# Side-chain swaps in a minibinder against a DUF4160 domain

The target is a bacterial DUF4160 domain-containing protein, and the binder is a helical minibinder of 94 residues.

Target sequence: MPTVAIINGIRVEFYFDEDPPPHFHARYAEFIAQIEIERLVIVKGSLPNPQLRMVQEWASSRREQLRAAWEACASGSNPGRIP

Starting binder: DKEWERLMKDEDYRALYNQATVFIELAIDDPDKKAKVEEAAKKIVEIVGEAKSAEEAKAKLRELFKELGLEDNEELFEILAYVIEVFFERIRNR

A model of the two together, with the target as the first chain:
């Protein structure tokens, strides 16, 4: 599962062969959340509020890059890093 | 309040409160609105706790937006409505 970013200790990961809607995984300590890309809502799992806020702020300006990473993983390609 | 404490022991209600707080806080650019943000998020949890469906909860959310002067922020409404949909889906999957 490729890691596309690390944001203050939060790992942003994409998994291969996952079902829509497009989402990524945010991992922090013992917490893991699936965050839907279009709305940036946690659809499974959880994060503490400070980390959720950081991920949402980071992701809000990177939706196109996140969508591209989802499409890359859907086609079996490594998505690379999102700066 | 014993009812509020009971709701906040439930992981799904806690997640609803936490997400609502973050989204409302990001939508309202006022440095001293923390208590108002937390109050609004609490009202959303109370609405959801009383509603029998996501549709009922979203209708009450629309009324809350009018009460809070947020009726022009359709983006926030749609996000919170989706958070409510996710909540009911998580409850169904218990």
């Amino acid at each position: 599962m490729p890691t596309v970013a690390i944001i203050n200790g939060i790992r942003v990961e994409f998994y291969f062969d996952e079902d829509p809607p497009p989402h990524f995984h945010a991992r922090y300590a013992e917490f893991i959340a699936q965050i839907e890309i279009e709305r940036l809502v946690i659809v499974k799992g959880s994060l503490p509020n400070p980390q959720l806020r950081m991920v949402q702020e980071w992701a809000s300006s990177r939706r196109e890059q996140l969508r591209a990473a989802w499409e890359a993983c859907a086609s079996g390609s490594n998505p690379g890093r999102i700066p | 309040d014993k009812e509020w404490e009971r709701l906040m022991k439930d992981e799904d209600y806690r997640a609803l409160y936490n997400q609502a707080t973050v989204f409302i806080e990001l939508a309202i650019d006022d440095p001293d609105k923390k208590a108002k943000v937390e109050e609004a998020a609490k009202k959303i949890v109370e609405i959801v706790g009383e509603a029998k469906s996501a549709e009922e909860a979203k209708a009450k959310l629309r009324e809350l937006f009018k009460e809070l002067g947020l009726e022009d922020n359709e983006e926030l409404f749609e996000i919170l409505a989706y958070v409510i949909e996710v909540f009911f889906e998580r409850i169904r999957n218990r």

The target site runs from Glu36 to Gln56. It includes a strand carrying Val41, Ile42, Val43 and Lys44, loop residues Arg39 and Gly45 to Pro48, and a helix presenting Asn49, Leu52, Arg53 and Gln56. The binder faces it with helices 2 and 5. All structures and outcomes here are computed by modelling, and none is measured. Every swap is in the binder.

## Trial 1: L26W and Y82F

In mutant L26W/Y82F, predicted target binding is diminished. Leu26 in helix 2 grazes target Gln56 and Glu57, whereas the bulkier tryptophan finds no lasting partner. In helix 5, Phe82 keeps the tyrosine's contacts with target Arg39 and Val41 and adds Glu36 and Val43, but lacks its hydroxyl. Either swap could be responsible.

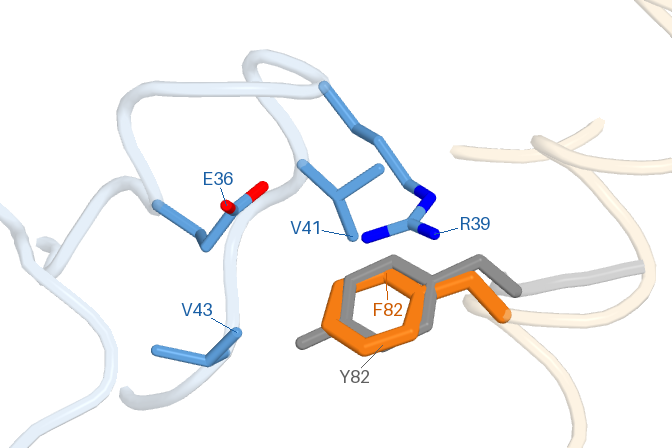
Y82F beside target Glu36, Arg39, Val41 and Val43, with the old side chain gray, the new one orange and target residues blue. Only one of the repeated predictions is pictured each time, with dashes for its possible hydrogen bonds; the text follows the consensus of the predictions, so the two can differ.

## Trial 2: F23V

Scoring of F23V places its predicted binding level with the running best. Phe23 in helix 2 rests against target Val41 and Gln56, while the smaller valine only brushes Gln56. Binder Gln19 and Leu26 pick up contacts with Val41 and Gln56, respectively, which may compensate.

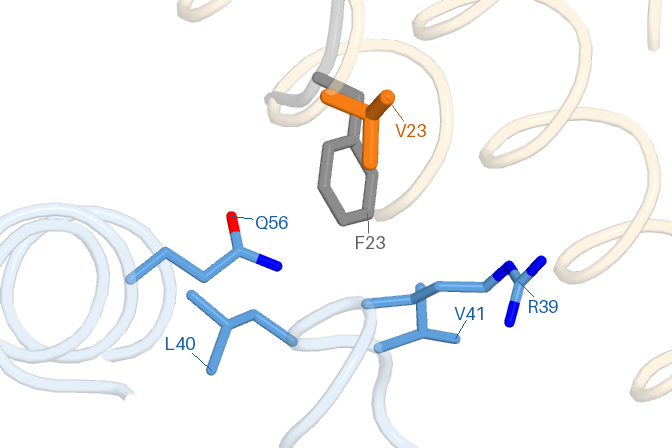
F23V with target Val41 and Gln56.

## Trial 3: Q19M

With Q19M, the binder is predicted to grip the target less well. Gln19 in helix 2 hydrogen-bonds to the backbone of target Ile42 and lies against Ile42 and Leu52. The methionine variant cannot be placed reliably. An exposed strand backbone favors a polar partner, so losing the amide is a plausible cause.

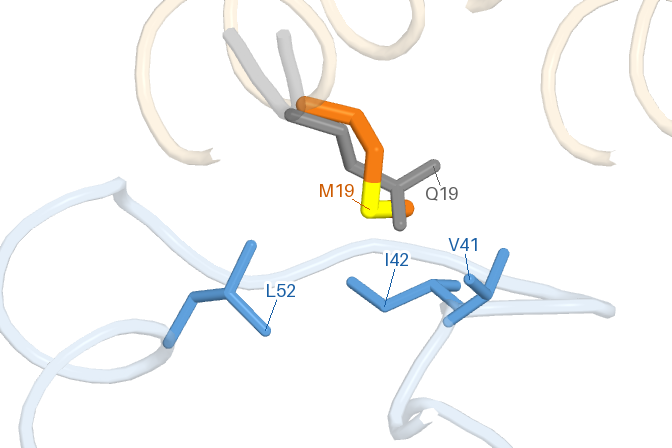
Q19M with target Val41, Ile42 and Leu52.

## Trial 4: F23M and E25T

Mutant F23M/E25T shows greatly diminished binding in the prediction. The swaps remove the ring that meets target Val41 and Gln56 and the helix 2 carboxylate that forms a salt bridge with target Arg53. No dependable arrangement of the complex emerges, and the two effects cannot be separated.

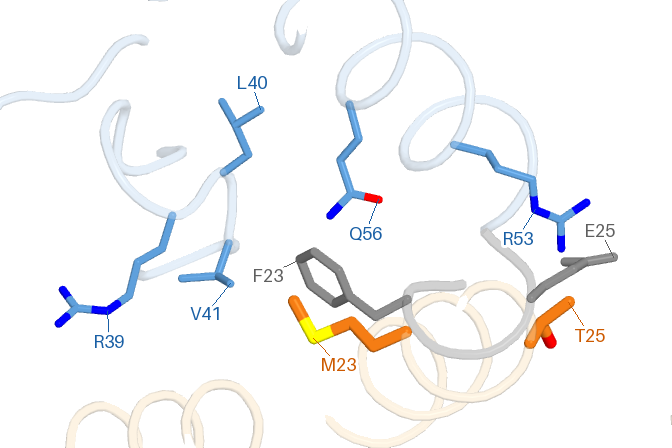
F23M and E25T with target Val41, Arg53 and Gln56.

## Trial 5: R90I

R90I scores about level with the running best in modelled binding. Arg90 in helix 5 hydrogen-bonds to the backbone of target Gly45, while isoleucine makes no persistent contact. That bond appears dispensable.

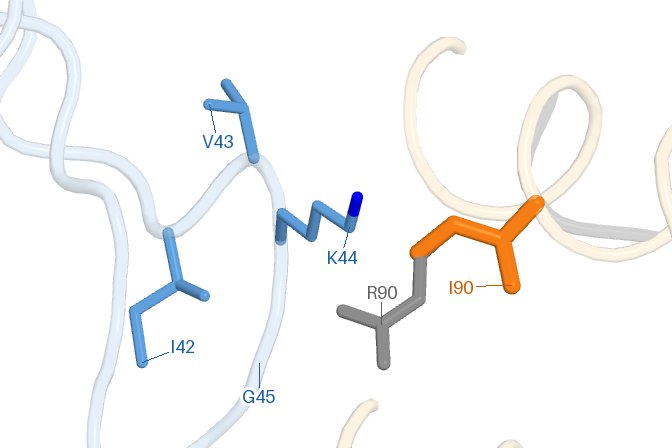
R90I with target Val43, Lys44 and Gly45.

## Trial 6: F23Y and V86G

With F23Y and V86G, the expected grip on the target is about the same. Tyr23 retains target Val41 and Gln56, reaches Leu52 and hydrogen-bonds to the Ile42 backbone, while binder Gln19 and Arg90 lose their backbone bonds. In helix 5, Gly86 gives up the valine's contact with target Val43. Gains and losses may cancel.

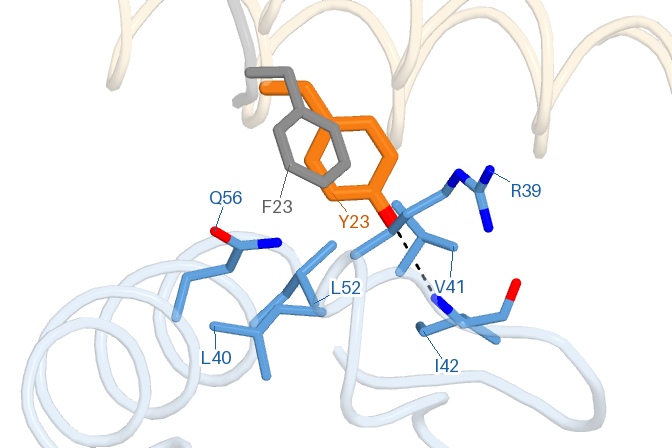
F23Y with target Val41, Ile42, Leu52 and Gln56.

## Trial 7: N18Q and F23L

In mutant N18Q/F23L, computed binding is diminished. Like Asn18, the longer Gln18 in helix 2 touches target Asn49, and it adds hydrogen bonds to that residue and the Leu47 backbone. However, Leu23 only skims target Val41 and Gln56, and binder Arg90 loses its bond to Gly45. Similar losses were tolerated earlier, so the contacts leave this decline unexplained.

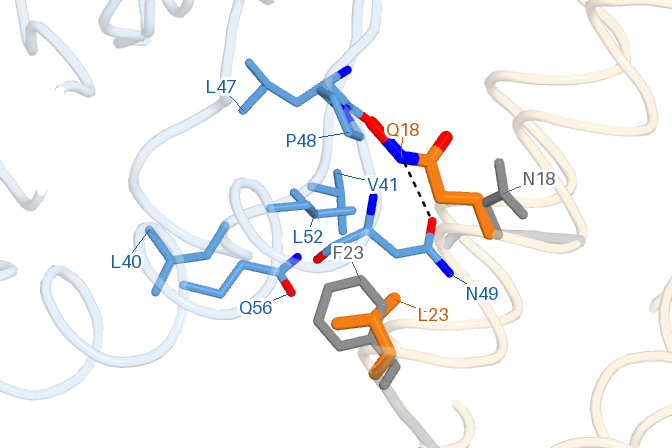
N18Q and F23L with target Val41, Leu47, Asn49 and Gln56.

## Trial 8: Q19N and E78D

Scoring of Q19N with E78D places predicted binding far above the running best, and both swaps are carried forward. The shorter Asn19 lets go of target Leu52 but keeps the Ile42 contact and backbone bond. In helix 5, Asp78 forms a salt bridge with target Arg39, where Glu78 had no regular partner. Binder Ile79 also gains contact with Arg39, and binder Asn18 trades its Asn49 contact for Ile42 and a bond to the Leu47 backbone. The shorter side chains may seat both helices better, though neither swap is tested alone.

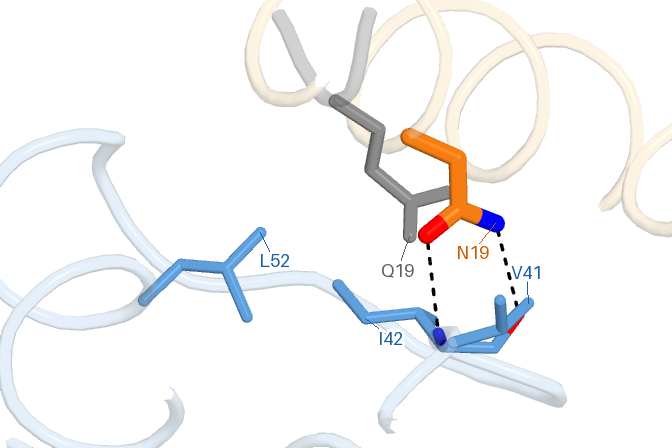
Q19N with target Val41, Ile42 and Leu52.

## Trial 9: I79V and Y82L

With I79V and Y82L, the binder is predicted to hold the target far worse. Ile79 and Tyr82 both cover target Arg39 and Val41, and the tyrosine also meets Glu36. The variant has no trustworthy placement, perhaps because two smaller side chains leave this patch underfilled.

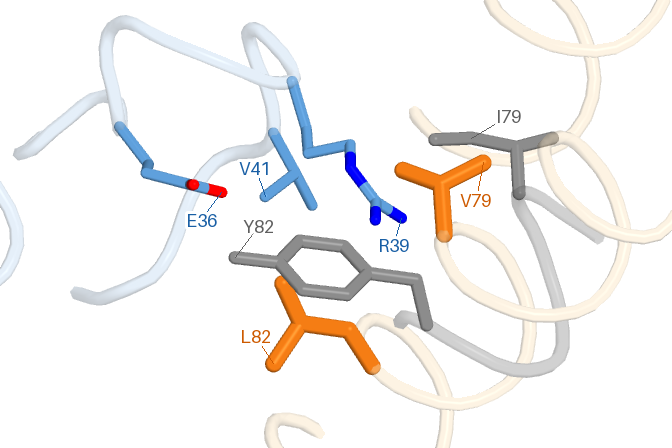
I79V and Y82L with target Glu36, Arg39 and Val41.

## Trial 10: A15G

Mutant A15G has enhanced predicted binding and becomes the running best. Ala15 in helix 2 lightly touches target Ile42 and Gly45, and glycine brushes Ser46 as well. The larger changes are nearby: binder Glu11 settles against Gly45, and binder Asp12 gains a salt bridge with target Lys44 and a bond to the Gly45 backbone. Glycine usually destabilizes helices, but removing the methyl group here may let the helix approach the target loop.

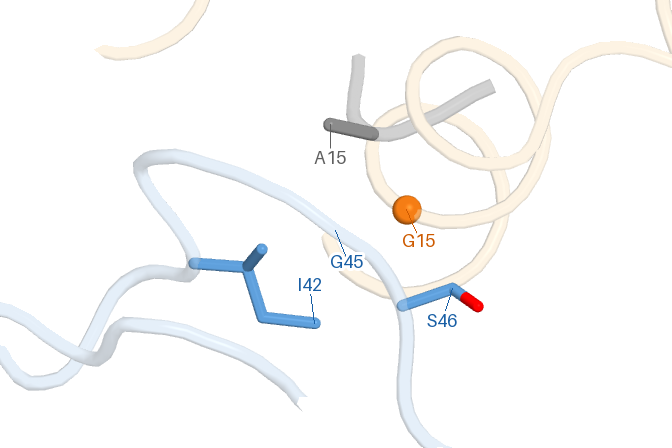
A15G with target Ile42, Gly45 and Ser46.

## Trial 11: I79H

I79H scores below the running best in computed binding. Ile79 lies against target Arg39 and Val41, whereas histidine holds neither, and binder Val22 loses touch with target Asn49. A flat, polar ring seems a poor substitute for aliphatic bulk here.

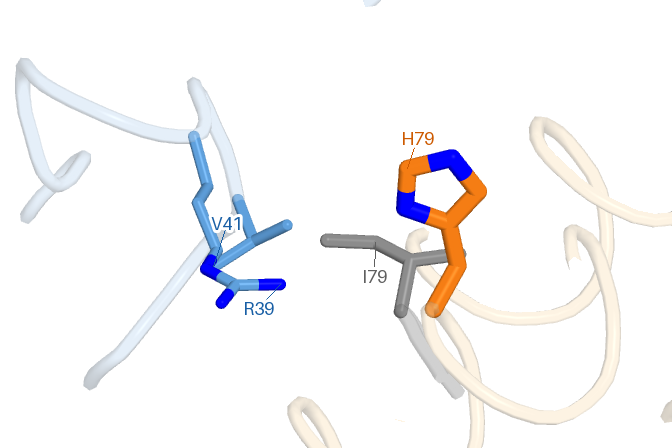
I79H with target Arg39 and Val41.

## Trial 12: E25A and R90A

With E25A and R90A, the modelled grip is about unchanged. Ala25 gives up the salt bridge with target Arg53. Arg90, by now hydrogen-bonded to target Gln34, becomes an alanine that just grazes Val43, and binder Tyr82 loses a hydrogen bond to target Glu36. None of these polar links appears essential.

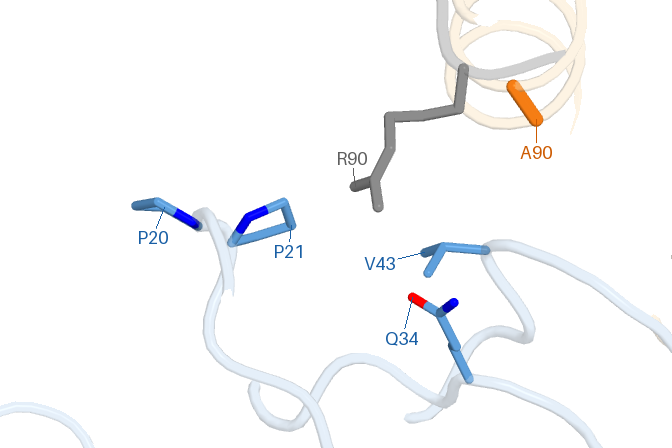
R90A with target Gln34 and Val43.

## Trial 13: I79V and R90Y

In mutant I79V/R90Y, expected binding is diminished. Val79 keeps target Arg39 but no longer reaches Val41, and Tyr90 exchanges the Gln34 bond for contact with target Pro21. Since position 90 tolerated other swaps, the lost Val41 contact is a plausible cause, though it is not isolated.

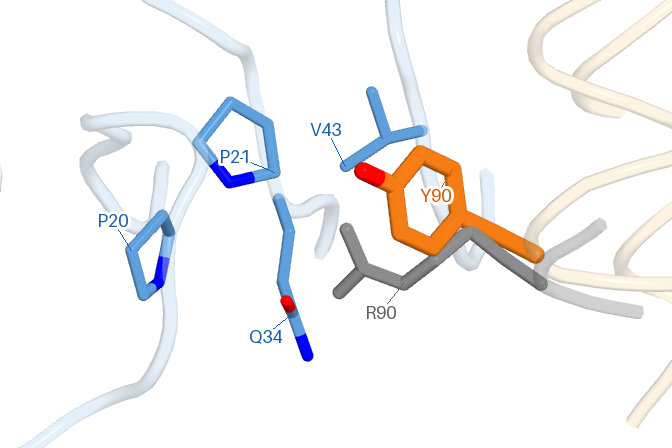
R90Y with target Pro21, Gln34 and Val43.

## Trial 14: E11P and R92A

Scoring of E11P with R92A puts predicted binding above the running best, and both are kept. Glu11 in helix 2 rests against target Gly45, while proline only skims Gly45 and Ser46. Position 92 in helix 5 has no stable target contact before or after. Target Lys44 loses its salt bridge with binder Asp12 and lies beside the like-charged binder Arg90. These contacts do not explain the gain, although proline might stiffen the start of the helix.

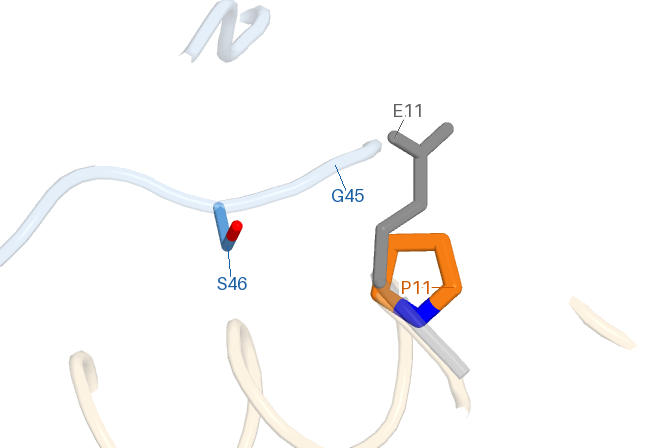
E11P with target Gly45 and Ser46.

## Trial 15: R14Y and N19H

With R14Y and N19H, the predicted grip is far weaker. In helix 2, Tyr14 brushes target Asn49 where arginine brushed Ser46. His19 keeps the Ile42 backbone bond and spreads onto target Val41 and Leu52. However, binder Asp12 and Asn18 lose their bonds to the backbone of target Gly45 and Leu47, suggesting that one or both rings displace the helix from the loop.

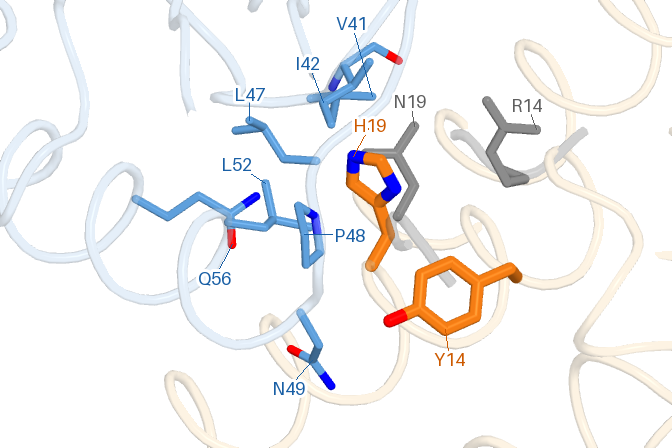
R14Y and N19H with target Val41, Ile42, Asn49 and Leu52.

## Trial 16: Y82N

Mutant Y82N shows sharply diminished binding in the model. Tyr82 hydrogen-bonds to target Glu36 and covers Glu36, Arg39 and Val41, while the asparagine variant yields no reliable complex. A small amide probably cannot replace the ring's broad surface.

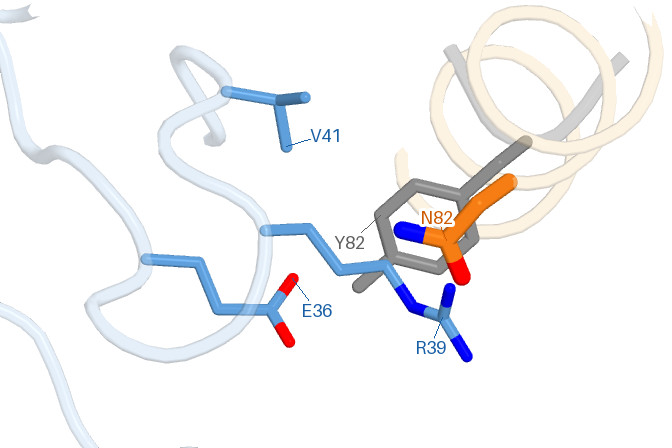
Y82N with target Glu36, Arg39 and Val41.

## Trial 17: V86I and I91V

V86I with I91V scores below the running best in predicted binding. Ile86 meets target Val43 just as valine does, and position 91 in helix 5 has no consistent partner either way. Target Lys44 regains its salt bridge with binder Asp12 and parts from binder Arg90. That looks favorable, so the contacts do not account for the decline.

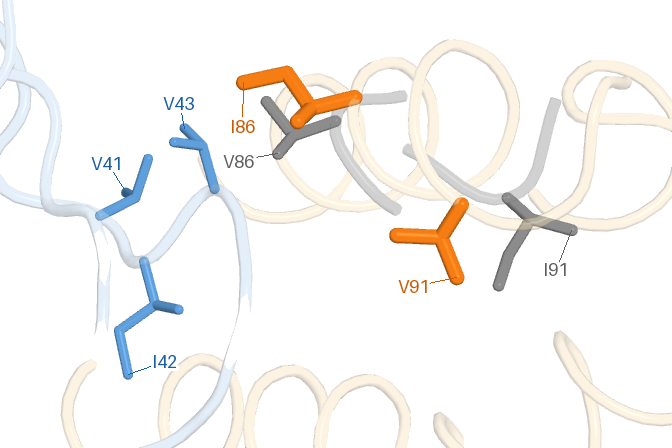
V86I and I91V with target Val41, Ile42 and Val43.

## Final design

The best design overall comes from trial 14 and carries E11P, A15G, Q19N, E78D and R92A. Its predicted binding is far better than that of the start, and its interface is modelled with confidence.

Final binder: DKEWERLMKDPDYRGLYNNATVFIELAIDDPDKKAKVEEAAKKIVEIVGEAKSAEEAKAKLRELFKELGLEDNEELFDILAYVIEVFFERIANR

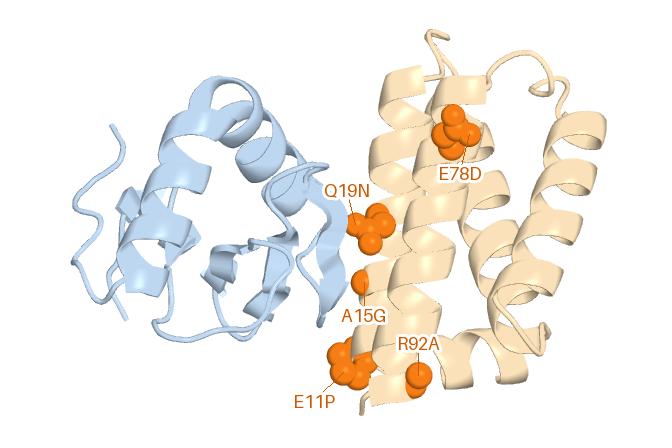
The final complex, with the target pale blue, the binder pale orange and side chains that differ from the start as orange spheres.

## What this target wants from a binder

The predictions favor hydrophobic cover over target Arg39, Val41 and Val43, supplied by binder Ile79, Tyr82, Val83 and Val86. Single swaps give the clearest support to an aliphatic side chain at 79 and a large ring at 82. Asp78 is favored together with Asn19, although its salt bridge is not among the final contacts.

Along helix 2, they favor an amide at 19 bonded to the target's Ile42 backbone, and glycine at 15. Binder Asp12 and Asn18 bond to the backbone of the target loop, while Val22 covers target Leu52 and Arg53. Pro11 is favored in combination with Ala92. Binder positions 23, 25 and 90 accept some substitutions.

The predictions argue against methionine at 19, histidine at 79, asparagine at 82, rings at 14 and 19 together, and shrinking 79 and 82 together. Extra hydrogen bonds or salt bridges do not reliably improve predicted binding.